User: What chemical problem does a nanobody face on this PucR family transcriptional regulator from Actinomycetes?

Target, possibly a single domain: MPERVPGAVLGTAPAVPWTRLAEGVRQARLAAEHGRTSGAPVASFADLAGRGLSALLDPETTGAFAEAALAPLVAADRTGPGDLVESLRVWLAAHGQWEPAAARLGVHRHTLRKRIRRAEDLLGRDLDSPGVRAELWLALHPPS

Starting nanobody: EVQLVESGGGLVQAGGSLRLSCVASGITISGLRLAWYRQPPGNERDWVATIDGDDTDYADSVKGRFTVSRDNAKNTLYLQMNSLEPEDTATYYCWDFKNEIWGQGTLVTVSS

Structure prediction before any mutation:
Amino acid sequence: MPERVPGAVLGTAPAVPWTRLAEGVRQARLAAEHGRTSGAPVASFADLAGRGLSALLDPETTGAFAEAALAPLVAADRTGPGDLVESLRVWLAAHGQWEPAAARLGVHRHTLRKRIRRAEDLLGRDLDSPGVRAELWLALHPPS
Amino acid sequence: EVQLVESGGGLVQAGGSLRLSCVASGITISGLRLAWYRQPPGNERDWVATIDGDDTDYADSVKGRFTVSRDNAKNTLYLQMNSLEPEDTATYYCWDFKNEIWGQGTLVTVSS
Repeated sequence: MPERVPGAVLGTAPAVPWTRLAEGVRQARLAAEHGRTSGAPVASFADLAGRGLSALLDPETTGAFAEAALAPLVAADRTGPGDLVESLRVWLAAHGQWEPAAARLGVHRHTLRKRIRRAEDLLGRDLDSPGVRAELWLALHPPS
Repeated sequence: EVQLVESGGGLVQAGGSLRLSCVASGITISGLRLAWYRQPPGNERDWVATIDGDDTDYADSVKGRFTVSRDNAKNTLYLQMNSLEPEDTATYYCWDFKNEIWGQGTLVTVSS
């Protein structure tokens, strides 16, 4: 089993300088604008950042980050209904909008809200934070 | 500066009870989303309980035995732990989702 440092979700980091990803309200807005021009139903600011930034990131290190960041949800999905990771991905893709995300998942808004609150609890992160959303988007869509 | 300080941990026999406290400074806890986490020896930090306004939620392993609450006058978050089991042995941390601040933790040891 991988060992953990108390108080943090850790992998083999710190090879990735996450402060650059967390700074970007302007970067997030640029990603959203490019998503609209691509014709996607919901723009994702992390999608553009992942494409541009992924050319600079080591895939093995980014993969290790993704595994560590999502581990609590993956574990919970194995022992529960199995819908937390997918719900988070769709909710982030819907720009955090409850009605469109719930419609894509085929569930009521209240069901989705409960799942996302559970994900927030398991991750120990504030999912209203743009920086947190960007980190999780990259974890969910690691560069190839 | 925002700080969270846990206390109330200690050694307790299985079946016993213990109340943990988390005193906040630099913020007012009224209305915040706050949680308790625990890290068993040699394991990852696990979610225990959350309070958000009047709403509370619990991990399945502690539901019915643990109660999270807050006292706004004392700016303090509590975790009442009843029917303790050896598997509850861990360092317990309080967490503020908004400010992303952890305390130093308080150790609870449950002996059989």

Advisor: The site crowds opposite charges together. A helical stretch carries Arg113, Arg117 and Arg118 beside Glu120 and Asp121, then leads into a loop with Gly124, Arg125, Asp126 and Asp128. A binder charge that suits one residue may repel its neighbor. Numbering is sequential along each chain, without an antibody scheme.

Every structure and outcome here is computed, not measured. Each mutant is compared with the template, the best design so far.

User: How does R33K/E100D fare?

Advisor: It scores far below the template. The binder's Arg33, in CDR1, forms salt bridges with the target's Glu120 and Asp121 and hydrogen-bonds to the Arg117 backbone. Glu100, in CDR3, pairs with the target's Arg125. Both substitutions keep the charge but alter the reach, and the mutant has no reliable placement on the target. Either could be responsible.

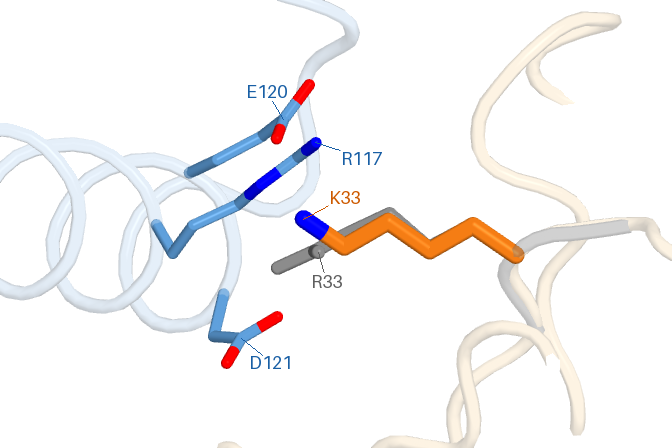
R33K overlaid on the template pose near Arg117, Glu120 and Asp121, with the old side chain gray, the new one orange and target residues blue. The close-ups each come from a single predicted structure, whose polar contacts are dashed; the description keeps to bonds found in a majority of the models.

User: What about F97L/K98Y, in CDR3?

Advisor: Predicted binding is much weaker, with no trustworthy pose. The binder's Phe97 rests against Glu120, Asp121, Gly124 and Arg125, while Lys98 only grazes Asp126. Leucine may cover that patch less well than a flat ring, though the tyrosine could also contribute.

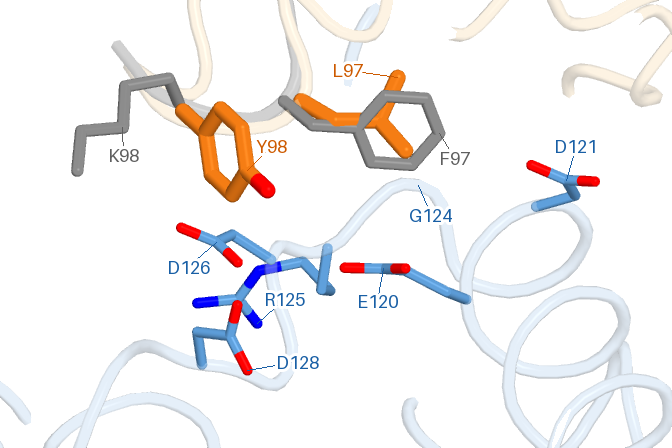
F97L/K98Y overlaid on the template pose near Glu120, Asp121 and the Gly124 loop.

User: And R33D/Y58R?

Advisor: This is a far poorer predicted binder, and its position is uncertain. Aspartate at 33 would face the target acids that arginine pairs with. In CDR2, Tyr58 only brushes the target's Arg118, and arginine would bring a like charge there. Either repulsion is plausible.

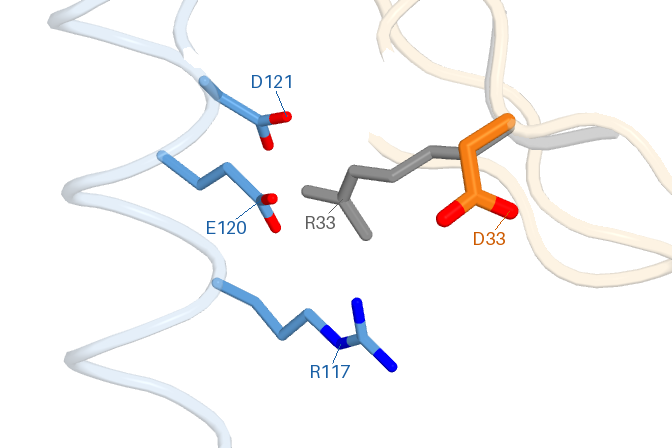
R33D overlaid on the template pose near Arg117, Glu120 and Asp121.

User: What does E100W do alone?

Advisor: The mutant is much less likely to bind, by the model. A bulky ring replaces the acid paired with the target's Arg125, and no convincing complex emerges. That leaves open whether the lost charge or the added bulk matters.

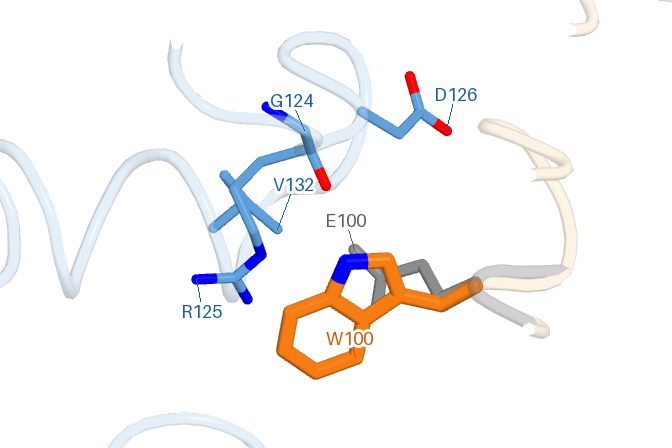
E100W overlaid on the template pose near Gly124, Arg125 and Asp126.

User: How about R33K/K98N?

Advisor: It is expected to be a much weaker binder and finds no dependable pose. Lys98 has little contact to lose, so suspicion falls on Lys33, which cannot match arginine's spread of hydrogen bonds. Still, R33K is not isolated here.

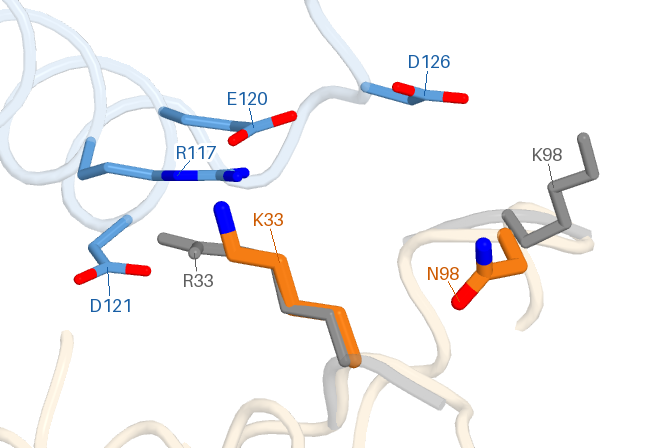
R33K/K98N overlaid on the template pose near Arg117, Glu120, Asp121 and Asp126.

User: What happens with D52R, in CDR2?

Advisor: Predicted binding is stronger, and this becomes the template. Asp52 hardly reaches the target's Arg117, whereas Arg52 lies against it despite their like charges. The binder's Asp55 gains a salt bridge to Arg117, while Arg33 loses its bonds to that residue's backbone and to Asp121. Arginines can stack when nearby acids offset their charge, which may explain the gain.

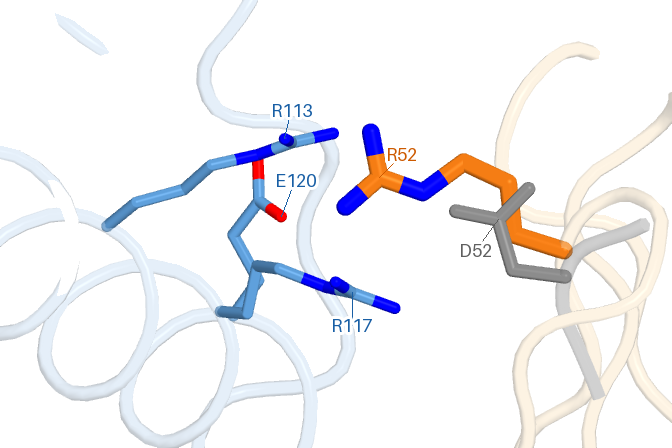
D52R beside Arg113, Arg117 and Glu120.

User: And L34M/E100P?

Advisor: It scores above the template, so both substitutions carry forward. Neither leucine nor methionine at 34, in CDR1, makes steady target contact. Pro100 gives up the Arg125 salt bridge, while the binder's Lys98 gains one with Asp126. The old bridge thus appears dispensable. Proline may shape CDR3 in a way tryptophan cannot, but its effect is inseparable from methionine's.

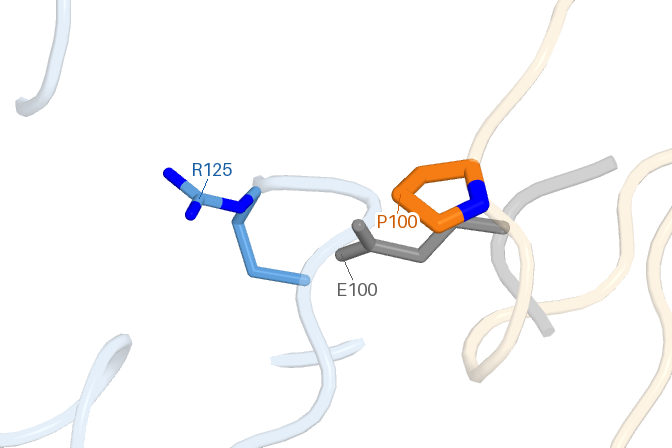
E100P beside Arg125.

User: What does F97Y do?

Advisor: It gives a far poorer predicted binder. Phe97 sits against the target's Gly124 and Arg125 in this template, and with tyrosine the model cannot settle on a pose. The only addition is a hydroxyl, suggesting that the spot lacks room or a bonding partner for it.

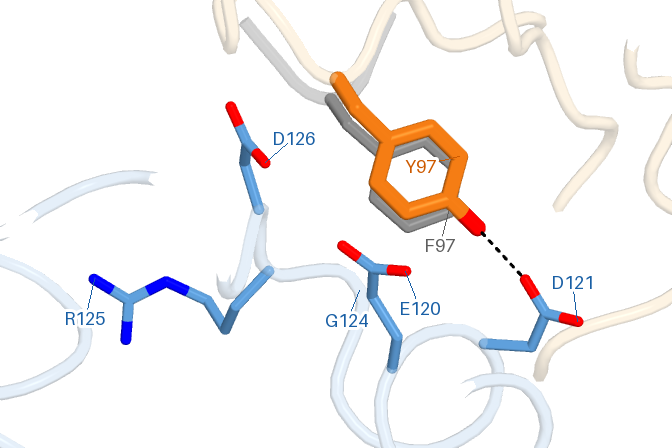
F97Y beside Glu120, Asp121 and the Gly124 loop.

User: And T50N/F97N?

Advisor: Predicted binding is far weaker, with no credible docking. The binder's Thr50, in CDR2, touches and hydrogen-bonds to Asp121. Asparagine changes that geometry, and at 97 it replaces the ring with a small polar group. Either change could do the damage.

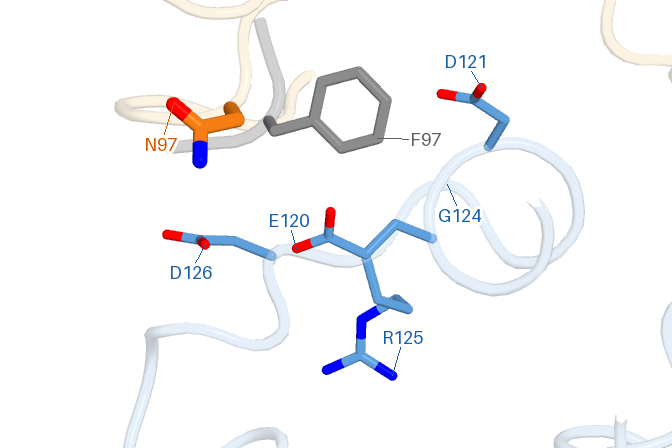
F97N overlaid on the template pose near Glu120, Asp121 and the Gly124 loop.

User: How does G53D/D57T, in CDR2, compare?

Advisor: It is more likely to bind, by the model, and is the new template. Asp57 pairs with the target's Arg118 but sits near the like charge of Asp121. Thr57 trades both for a hydrogen bond to Asp121, plausibly relieving repulsion. Position 53 makes no steady contact before or after, though it may influence the loop.

Elsewhere, the binder's Asp54 gains a salt bridge to Arg117, Arg33 gains one to Asp128, and Phe97 touches Glu120. Lys98 loses its bridge, and Thr50 keeps its hydrogen bond but packs less closely.

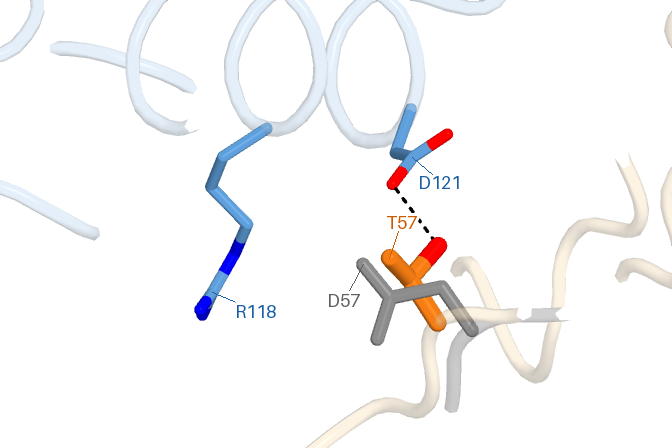
D57T beside Arg118 and Asp121.

User: What about R52D/F97R?

Advisor: It scores far below the template. By now the binder's Arg52 lies against Arg117, bonds to its backbone and pairs with Glu120 and Asp121, while Asp52 merely skims Arg117. Arg97 forms salt bridges with Glu120, Asp126 and Asp128 but loses the ring's contact with Gly124 and Arg125. The pose shifts, and Arg33 loses its bridges to Glu120 and Asp126. The new charge pairs apparently do not repay these losses.

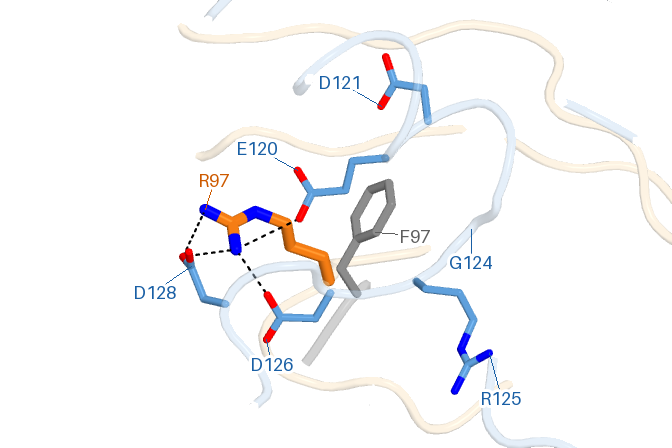
F97R beside Glu120, Asp126 and Asp128.

User: And D54Q, in CDR2?

Advisor: The mutant is expected to be a weaker binder. Asp54 bridges the target's Arg113 and Arg117, whereas neutral glutamine makes no lasting contact. The negative charge seems to be what counts.

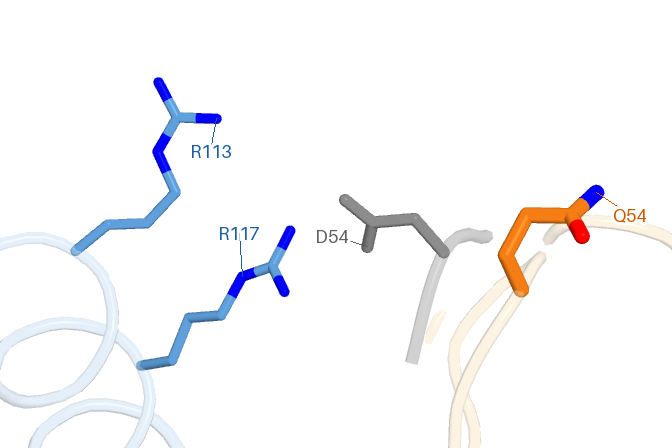
D54Q beside Arg113 and Arg117.

User: What does T57V do?

Advisor: Predicted binding is weaker. Valine has threonine's shape without the hydroxyl, so the hydrogen bond to Asp121 disappears. The binder's Tyr37 and Thr50 gain some packing, but Trp47 leaves Arg118, and Arg33 and Arg52 each lose a salt bridge. The hydroxyl probably helps seat the wider interface.

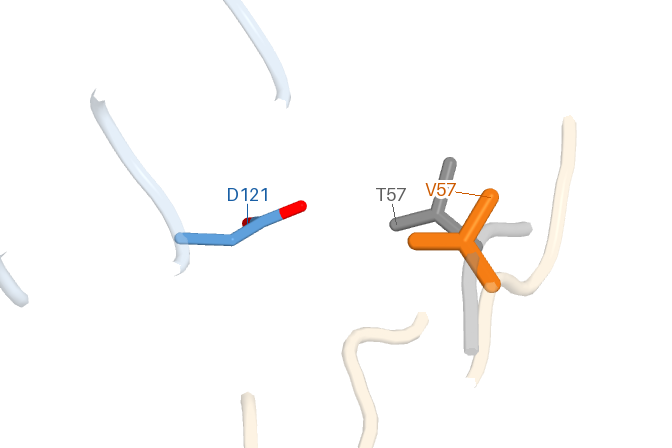
T57V beside Asp121.

User: How about R52Y/F97K?

Advisor: It is much less likely to bind, by the model, which cannot place it reliably. Tyrosine cannot form Arg52's salt bridges to Glu120 and Asp121, and flexible lysine lacks Phe97's flat surface. Their separate effects are unknown.

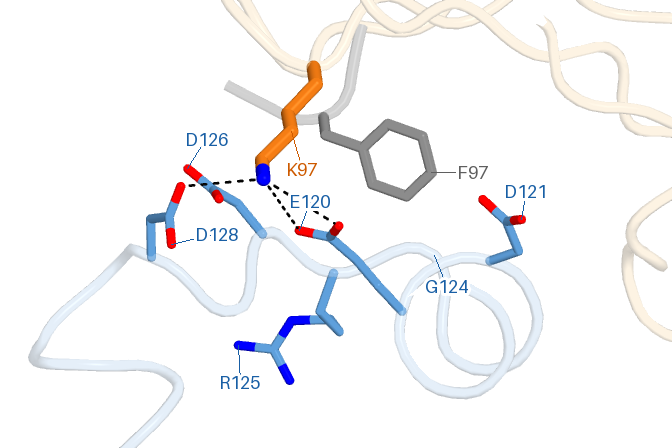
F97K beside Glu120, Asp121 and the Gly124 loop.

User: And R52D/T57N?

Advisor: This is a poorer predicted binder. Asp52 holds none of arginine's contacts, and Asn57 scarcely touches Asp121, so polarity alone does not seem to reproduce threonine's bond. The binder's Arg33 turns to Asp121 and the Arg117 backbone, abandoning Asp126 and Asp128, while Asp54 loses its bridge to Arg117.

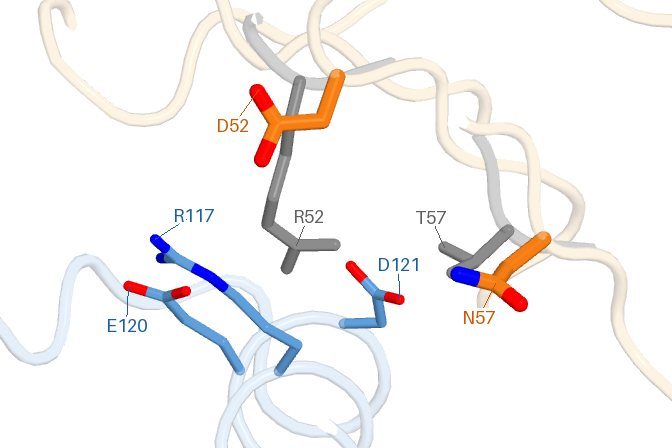
R52D/T57N beside Arg117, Glu120 and Asp121.

User: What happens with R52A/D55Y?

Advisor: It scores far below the template. Ala52 makes no steady contact, and Tyr55 leans on the target's Arg117 where aspartate forms a salt bridge. Arg33 again swaps the loop acids for Asp121, and Thr57 loses its hydrogen bond. Lys98 regains Asp126, apparently too little to offset the disruption in CDR2.

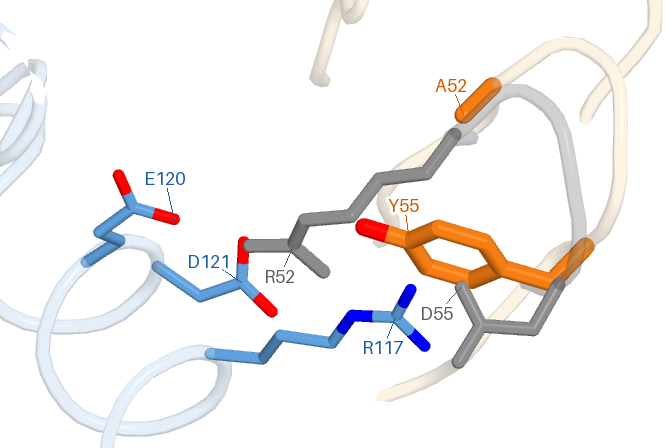
R52A/D55Y beside Arg117, Glu120 and Asp121.

User: Which design is best overall, and what does this target want?

Advisor: The best carries L34M/D52R/G53D/D57T/E100P. It is a far better predicted binder than the start, with a confidently modelled interface.

Its sequence is: EVQLVESGGGLVQAGGSLRLSCVASGITISGLRMAWYRQPPGNERDWVATIRDDDTTYADSVKGRFTVSRDNAKNTLYLQMNSLEPEDTATYYCWDFKNPIWGQGTLVTVSS

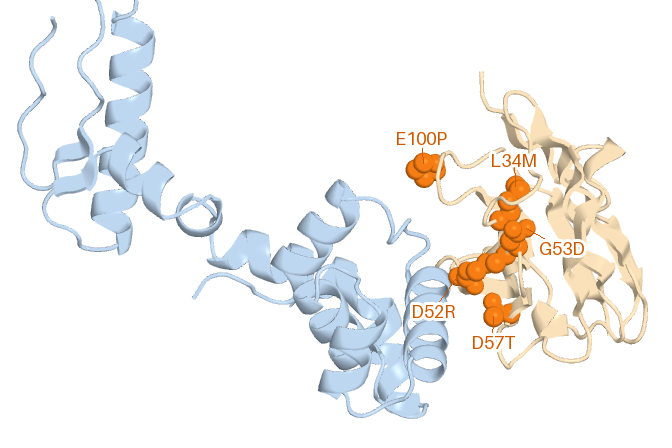
The final complex, with the target pale blue, the binder pale orange and side chains that differ from the start as orange spheres.

The predictions favor charges matched to each patch. The binder's Arg33 pairs with Glu120, Asp126 and Asp128, and Arg52 with Glu120 and Asp121. Asp54 meets Arg113 and Arg117, with Asp55 also holding Arg117. The target's Asp121 suits small hydroxyl donors, supplied by Thr50 and Thr57.

Aromatics complete the interface. Phe97 covers Glu120 and the loop from Gly124 to Asp126, and framework Trp47 rests on Arg118 and Asp121. Tyr37 and Trp95 bond to the backbones of Asp121 and Gly124, though these two and Trp47 are never varied.

Single substitutions argue against tyrosine at 97, tryptophan at 100, glutamine at 54 and valine at 57. Replacing Arg33 or Arg52 also looks unfavorable, although that evidence comes mostly from paired substitutions.